# Antibody mutations against a corrinoid methyltransferase

The target is 5-methyltetrahydrofolate:corrinoid/iron-sulfur protein co-methyltransferase from Eubacteriales, possibly just one domain of it.

Target sequence: MEIIGELINTSRKLISEAVKKKDGQYIRNIAKLQQESGATYIDVNCGTFMQNEVETMEWLVDNVLQGCNLPLCIDSPNPLALDAGLGKSKNGRTMINSIK

Starting antibody Fv: VH: QVQLTESGPGLVAPSQSLSITCTVSGFSLTYYDVHWVRQPPGKGLEWLVVIDGQGKEQYNSALKSRLSISKDNSKSQVFLKMNSLQTDDTAMYYCARSGSMSYWGQGTTLTVSS VL: DIELTQSPATLSVTPGDSVSLSCRASQSIYGDLHWYQQKSHESPRLLIKYADLRDSGIPSRFSGSGSGTDFTLSINSVETEDFGMYFCQQSGESPYTFGGGTKLEIK

The predicted pose of the binder on its target:
């Protein structure tokens, strides 16, 4: 059974504040908590940061990969942010959102 | 691969103007910021200017009256201009990508001497 | 402008020692603090980004900590290739200033 951890989404106020403050420990803790709660992969979404979306995706993915060992789904309508998230893939730990 | 390369005149006389070019490859200037940083011989790093993906510019306040930055997205080039050069503008000039500067050029030396 | 004060100015150590380098900001920059290494005749190399994230390919003996105004770069068991200059830089508020540097040298 696949259980998606969807808490790492910049539409959430606490996530967007952590991104603004570069609070990596908070992001790593959320990733760890989702894994410990039974998630089988983590969704990472930063589509609300249009101007800095690529940098934000790279920063988020780096922190999530450090905070847990689950596979990640990179979720963005911006193809450059998708490439940035997929570029952090190590041995296939990242995949894209499957929809156009 | 991400690469940045600076090119400039090497030697310039005092009171003249500097024009140096950063040529980039492996990324789009419409999505990443490019910074200029200089380092006088034997001294520390001094941040000069940035141009962001949308073309917005921010300058070192002490040098703003003499600096300008521009870019040509289609040619993957960023241009630094500095007027009224003095001997203490002698330095290595670097371009670098993004706010946490993971990618740096090799630098180009500017010597300001008569 | 945000001023970054690095201390000490020079740190003399023997390979195998563990060290800490300090960077203090004149106002809060949250976690927007980056650490660079520069060896003679080379471009700066990013070590730590956003206070505590190692850049790709950086050895695990390098680590960063801190937030707000006080930041630390730690090197556990200094190796001979680690000698050189270390700079902090902030990206919280333009102009994106550098610290004055700490020289790490062999004792």
């Amino acid at each position: 059974m696949e259980i998606i951890g969807e808490l790492i989404n910049t539409s959430r106020k606490l996530i967007s504040e952590a991104v603004k403050k570069k609070d990596g420990q908070y992001i790593r803790n959320i990733a760890k908590l989702q894994q410990e709660s039974g998630a089988t992969y983590i969704d990472v979404n930063c589509g609300t940061f249009m101007q800095n979306e690529v940098e934000t995706m790279e920063w988020l993915v780096d922190n999530v990969l450090q905070g847990c060992n689950l596979p990640l789904c990179i979720d963005s309508p911006n193809p450059l942010a998708l490439d940035a998230g997929l570029g952090k893939s190590k041995n296939g730990r990242t995949m894209i959102n499957s929809i156009k | 691969q991400v690469q940045l390369t600076e090119s400039g005149p090497g030697l310039v006389a005092p009171s003249q103007s500097l024009s140096i070019t950063c040529t980039v490859s492996g990324f789009s200037l419409t999505y990443y910021d490019v910074h200029w940083v200089r380092q006088p011989p034997g001294k520390g790093l001094e941040w000069l200017v940035v141009i962001d993906g949308q073309g917005k510019e921010q300058y070192n306040s002490a040098l703003k009256s003499r600096l300008s930055i521009s870019k040509d997205n289609s040619k993957s080039q960023v241009f630094l201009k500095m007027n009224s050069l003095q001997t203490d503008d002698t330095a290595m000039y670097y371009c670098a990508r993004s706010g946490s500067m993971s990618y740096w050029g090799q630098g180009t030396t500017l010597t300001v001497s008569s | 402008d945000i001023e970054l004060t690095q201390s000490p100015a020079t740190l003399s150590v023997t390979p195998g020692d563990s060290v800490s380098l300090s960077c203090r900001a004149s106002q809060s920059i949250y976690g927007d603090l980056h650490w660079y290494q520069q060896k003679s005749h080379e471009s700066p190399r990013l070590l730590i980004k956003y206070a505590d994230l190692r850049d790709s390919g950086i050895p695990s003996r390098f680590s960063g900590s801190g937030s707000g105004t006080d930041f630390t770069l730690s090197i556990n068991s200094v190796e001979t290739e680690d000698f050189g200059m270390y700079f902090c830089q902030q990206s919280g508020e333009s102009p994106y200033t550098f610290g004055g540097g700490t020289k790490l040298e062999i004792k």

The site is mostly helical, with basic residues (K20, K21, R28, K88 and the loop residue K22), acidic ones (E55, E58, D62), polar N63 and Q66, and hydrophobic V54, W59, L80 and A84.

All structures and binding outcomes here are predicted from modeled complexes, not measured. Numbering is sequential along each chain, and VH and VL mark antibody residues. Each design is made from, and compared with, the best so far, called the reference.

## VL D32→H

What does VL D32→H do in CDR-L1? It ranks higher and becomes the reference. Aspartate forms a salt bridge with target K22, whereas histidine packs against that lysine and hydrogen-bonds to the target K20 backbone. VL L53 also gains contact with target D62. Packing plus a backbone bond apparently outweighs the charge pair.

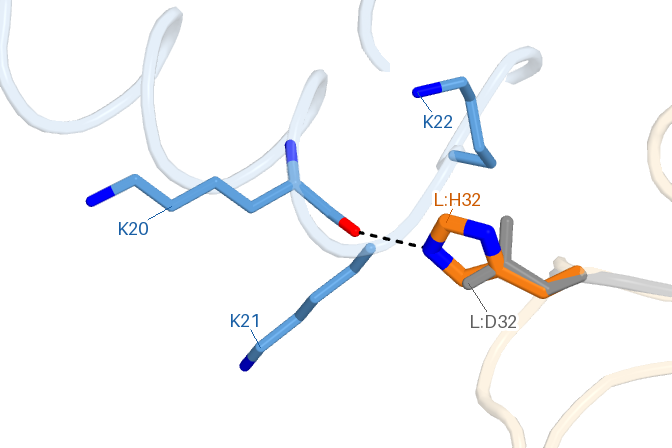
VL D32→H beside target K20, K21 and K22, with the old side chain gray, the new one orange and target residues blue. Dashes in these pictures mark polar contacts in a single prediction; a bond that most other predictions lack is treated as absent in the text.

## VL Y30→N/G31→S

How does VL Y30→N/G31→S fare? Predicted binding is much weaker. Asparagine still touches target K21, while serine keeps glycine's backbone hydrogen bond to K21 and adds contact with target K22. Losing the ring's broad surface may matter, but the mutations cannot be separated.

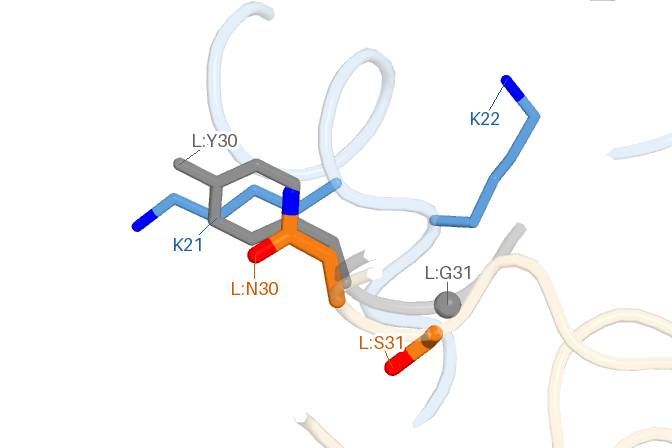
VL Y30→N/G31→S with target K21 and K22.

## VH S100→D/VL Y30→E

What follows from VH S100→D/VL Y30→E? The design ranks far lower, and its placement is uncertain. In the reference, VH S100 of CDR-H3 grazes target E55 and VL Y30 lies against target K21. Placing an acid near E55 or removing the ring could be responsible.

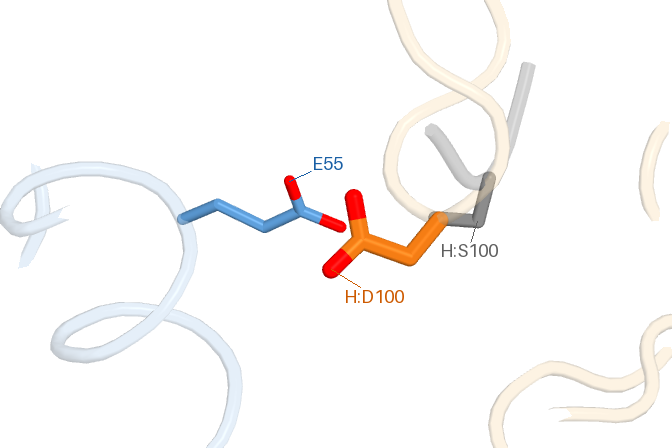
VH S100→D, overlaid on the reference pose, near target E55.

## VH T30→L

Does VH T30→L matter in CDR-H1? It is computed to be favorable and is carried forward. Neither residue touches the target consistently, so contacts do not explain the gain.

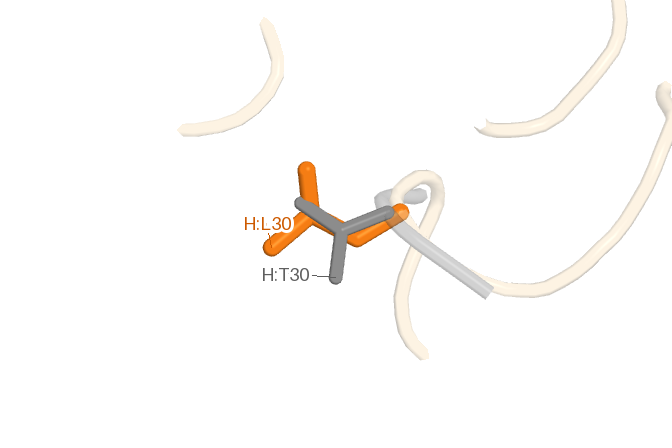
VH T30→L, with no target residue close enough to draw.

## VL G31→I

What is the effect of VL G31→I? Predicted binding is greatly reduced, and no reliable pose emerges. Glycine bonds to target K21 backbone to backbone, a close approach that a branched side chain plausibly obstructs.

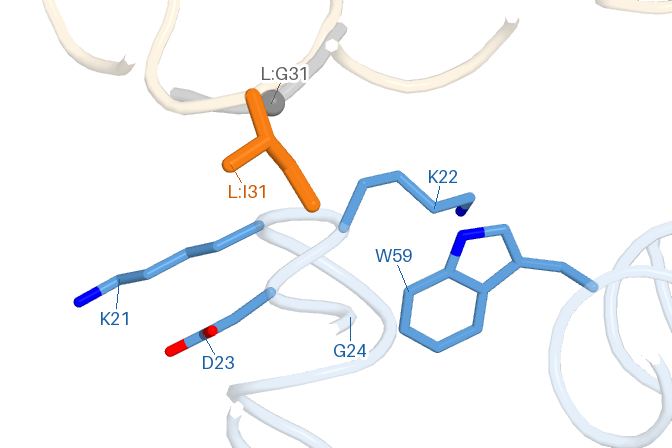
VL G31→I, overlaid on the reference pose, near target K21, K22 and W59.

## VH D33→N/VL H32→Y

Where does VH D33→N/VL H32→Y land? Predicted binding is essentially unchanged, so the reference stays. VH position 33, in CDR-H1, makes no lasting contact either way. Tyrosine keeps histidine's bond to the target K20 backbone, spreads its packing across K20 to K22 and hydrogen-bonds to K22. Extra contacts need not improve a design.

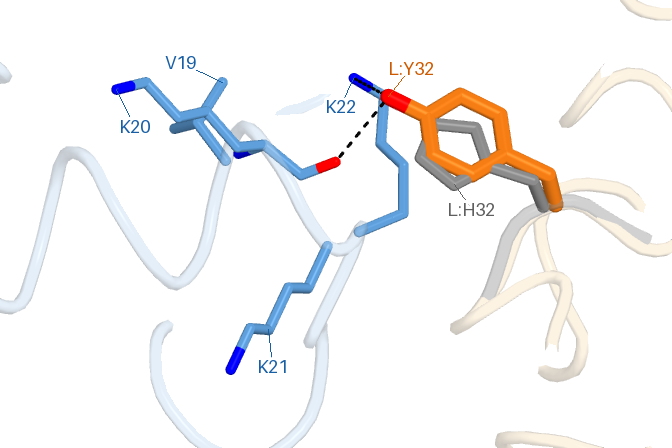
VL H32→Y with target V19, K20, K21 and K22.

## VL Y30→D/L53→Q

How does VL Y30→D/L53→Q compare? It ranks lower. Aspartate touches target K21, as tyrosine does, without forming a salt bridge. In CDR-L2, glutamine trades leucine's packing on target W59, D62 and N63 for a hydrogen bond to N63. Both mutations sacrifice nonpolar surface, a possible cause.

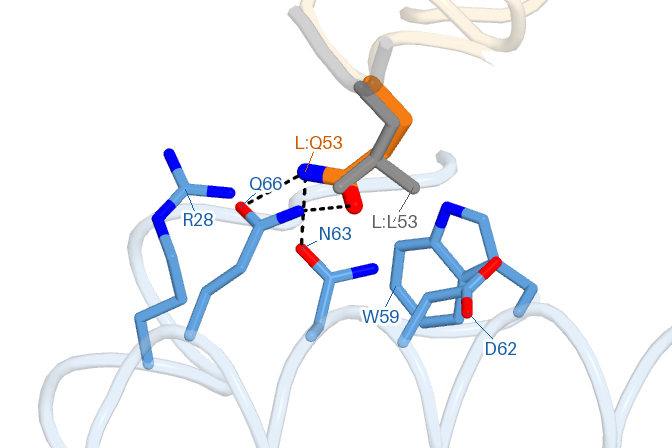
VL L53→Q with target W59, D62, N63 and Q66.

## VH Q54→N/VL D52→E

What happens with VH Q54→N/VL D52→E? The pair is computed to be strongly unfavorable, with no dependable pose. In the reference, VH Q54 of CDR-H2 touches target Q51, and VL D52 of CDR-L2 forms a salt bridge with target R28. Both mutations preserve chemistry but alter reach, which could upset either contact.

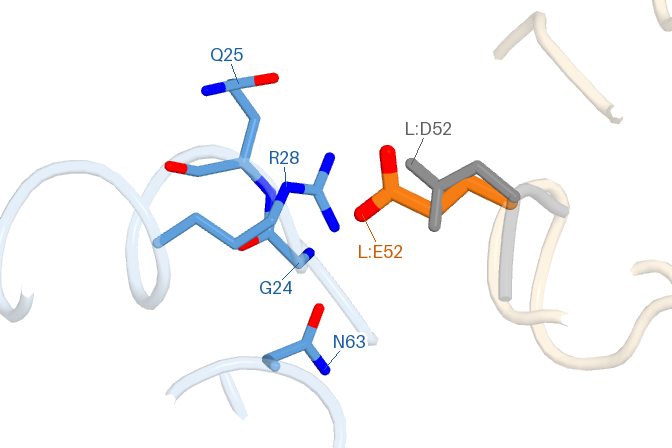
VL D52→E, overlaid on the reference pose, near target Q25, R28 and N63.

## VL G31→E/Y50→L

What does VL G31→E/Y50→L produce? Predicted binding is far weaker, and the binding position is unresolved. VL Y50, in CDR-L2, rests against target K22 and W59 and hydrogen-bonds to E55. Leucine lacks its ring and hydroxyl, while glutamate may crowd the backbone contact with target K21. Either could account for the drop.

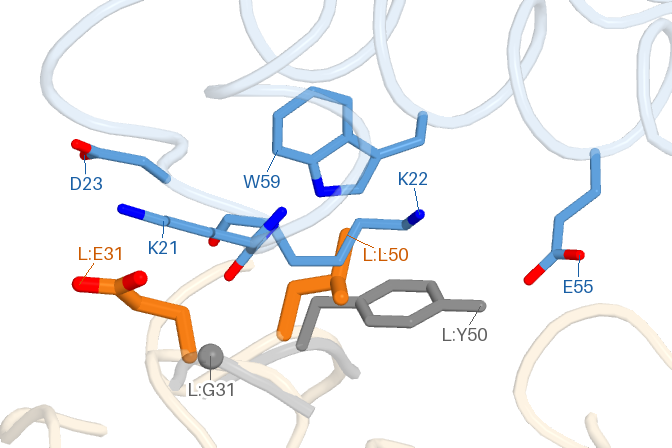
VL G31→E/Y50→L, overlaid on the reference pose, near target K21, K22, E55 and W59.

## VH G99→S/VL Y50→W

How does VH G99→S/VL Y50→W perform? Predicted binding is improved, and both mutations enter the reference. Tryptophan gives up tyrosine's hydrogen bond to target E55 but packs against K22, E55 and W59. In CDR-H3, serine bonds to E55, which glycine only brushes. The two may be complementary, one supplying a broad ring and the other a hydroxyl, though neither is tested alone.

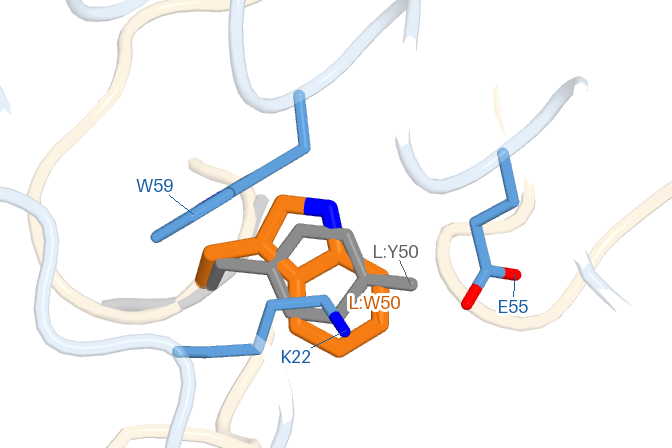
VL Y50→W with target K22, E55 and W59.

## VL D52→H

What changes with VL D52→H? The design ranks lower. The salt bridge to target R28 disappears, and histidine finds no stable contact. Unlike at VL position 32, nothing replaces the charge pair, which probably explains the loss.

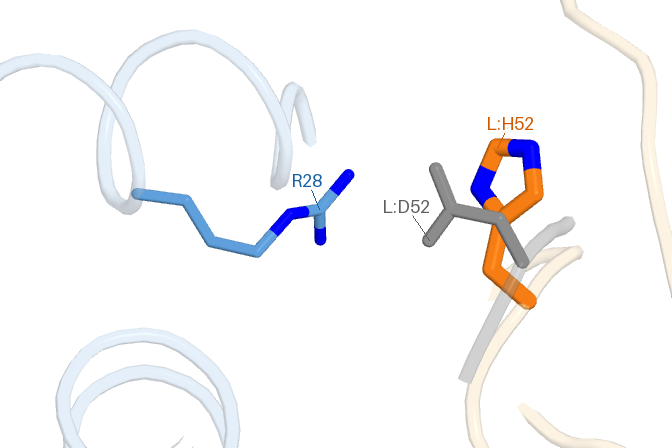
VL D52→H near target R28.

## VL G31→N/D52→E

How does VL G31→N/D52→E rank? It ranks far lower, with no trustworthy pose. Asparagine adds bulk where glycine meets the target K21 backbone, and glutamate lengthens the acid facing target R28. Crowding is plausible, and glutamate's own effect remains unknown.

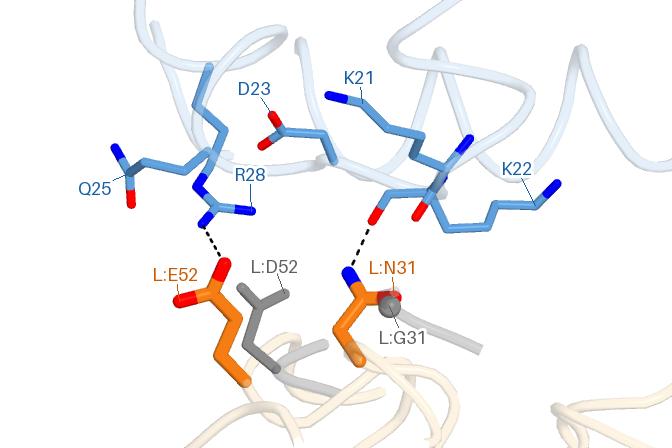
VL G31→N/D52→E, overlaid on the reference pose, near target K21, K22 and R28.

## VL Y30→R

What comes of VL Y30→R? Predicted binding is sharply reduced, although arginine, like tyrosine, touches target K21. Charge repulsion may contribute, but designs with neutral or acidic replacements also rank lower. Loss of the aromatic face against the lysine's hydrocarbon chain is an inference that fits them all.

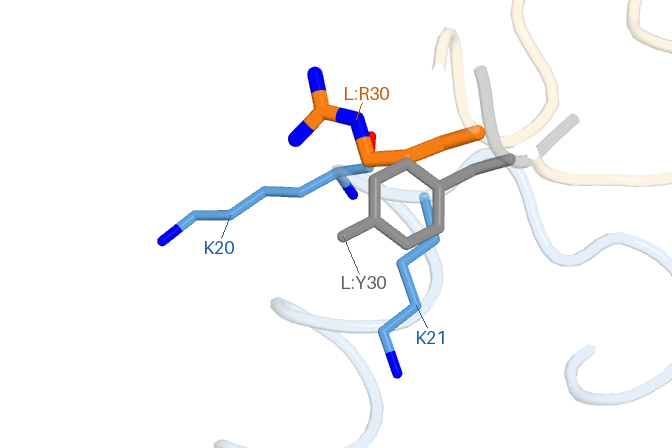
VL Y30→R with target K20 and K21.

## VH Y31→A/VL L53→F

What results from VH Y31→A/VL L53→F? Predicted binding is stronger, making this the reference. In CDR-H1, alanine keeps tyrosine's contact with target L80, and neighboring VH Y32 gains packing on target E58. Phenylalanine covers target D62, N63 and Q66, where leucine in the preceding reference packs only on N63. Wider coverage may help, but the credit cannot be divided.

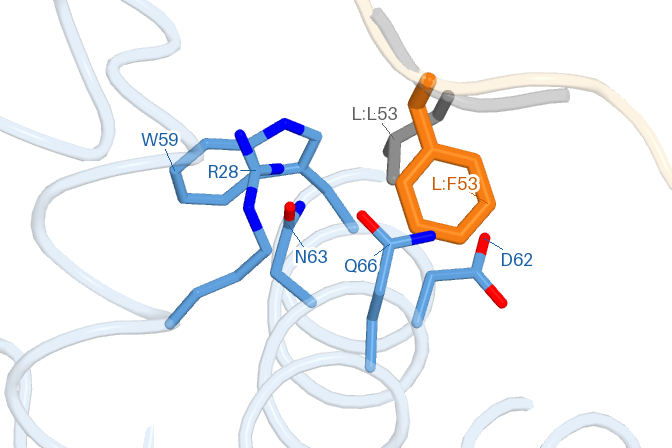
VL L53→F with target W59, D62, N63 and Q66.

## VH Y32→P

What does VH Y32→P do in CDR-H1? It is computed to be unfavorable. Tyrosine packs against target V54 and E58 and hydrogen-bonds to E58, while proline holds none of these contacts. That loss likely explains the result, and proline may also distort the loop.

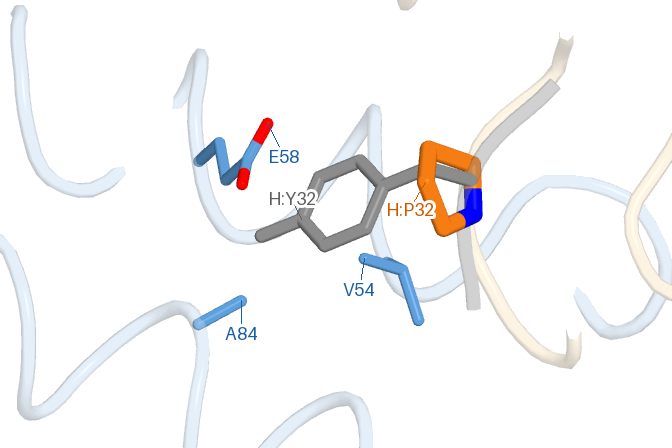
VH Y32→P near target V54, E58 and A84.

## What the target wants

The best design carries VH T30→L/Y31→A/G99→S and VL D32→H/Y50→W/L53→F. It ranks far higher than the start, with a confidently modeled interface.

Final design: VH: QVQLTESGPGLVAPSQSLSITCTVSGFSLLAYDVHWVRQPPGKGLEWLVVIDGQGKEQYNSALKSRLSISKDNSKSQVFLKMNSLQTDDTAMYYCARSSSMSYWGQGTTLTVSS VL: DIELTQSPATLSVTPGDSVSLSCRASQSIYGHLHWYQQKSHESPRLLIKWADFRDSGIPSRFSGSGSGTDFTLSINSVETEDFGMYFCQQSGESPYTFGGGTKLEIK

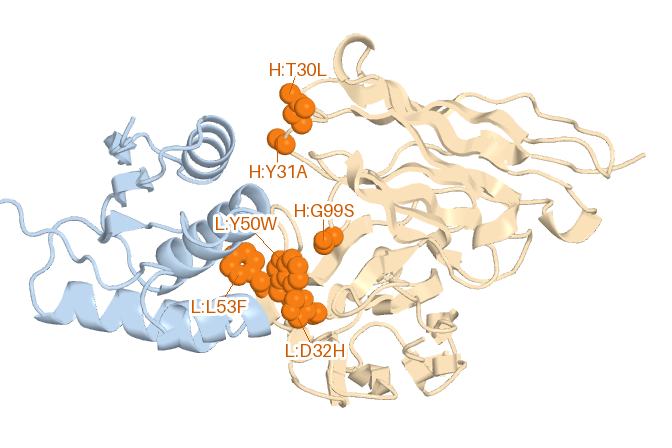
The final complex, with the target pale blue, the binder pale orange and mutated side chains as orange spheres.

VL carries most of the interface. Against target K20 to K22, the predictions favor tyrosine at VL 30, glycine at VL 31 and a hydrogen-bonding ring at VL 32, either histidine or possibly tyrosine. They favor aspartate at VL 52 for target R28, and designs with large aromatics at VL 50, against target K22, E55 and W59, and at VL 53, along target D62 to Q66. Framework VL K49 pairs with target D62 but sits near the like-charged target K88, and is untested.

On VH, the favored design offers hydroxyls to the target's acids, S99 to E55 and Y32 to E58, with that ring also covering target V54. Alanine at VH 31 suffices against target L80, and leucine at VH 30 helps for unclear reasons.

The predictions argue against adding bulk at VL 31, removing the rings at VL 30 or VH 32, and replacing the aspartate at VL 52. Charge matching alone is a poor guide, since the target's lysine patch appears to prefer rings and backbone hydrogen bonds to acids.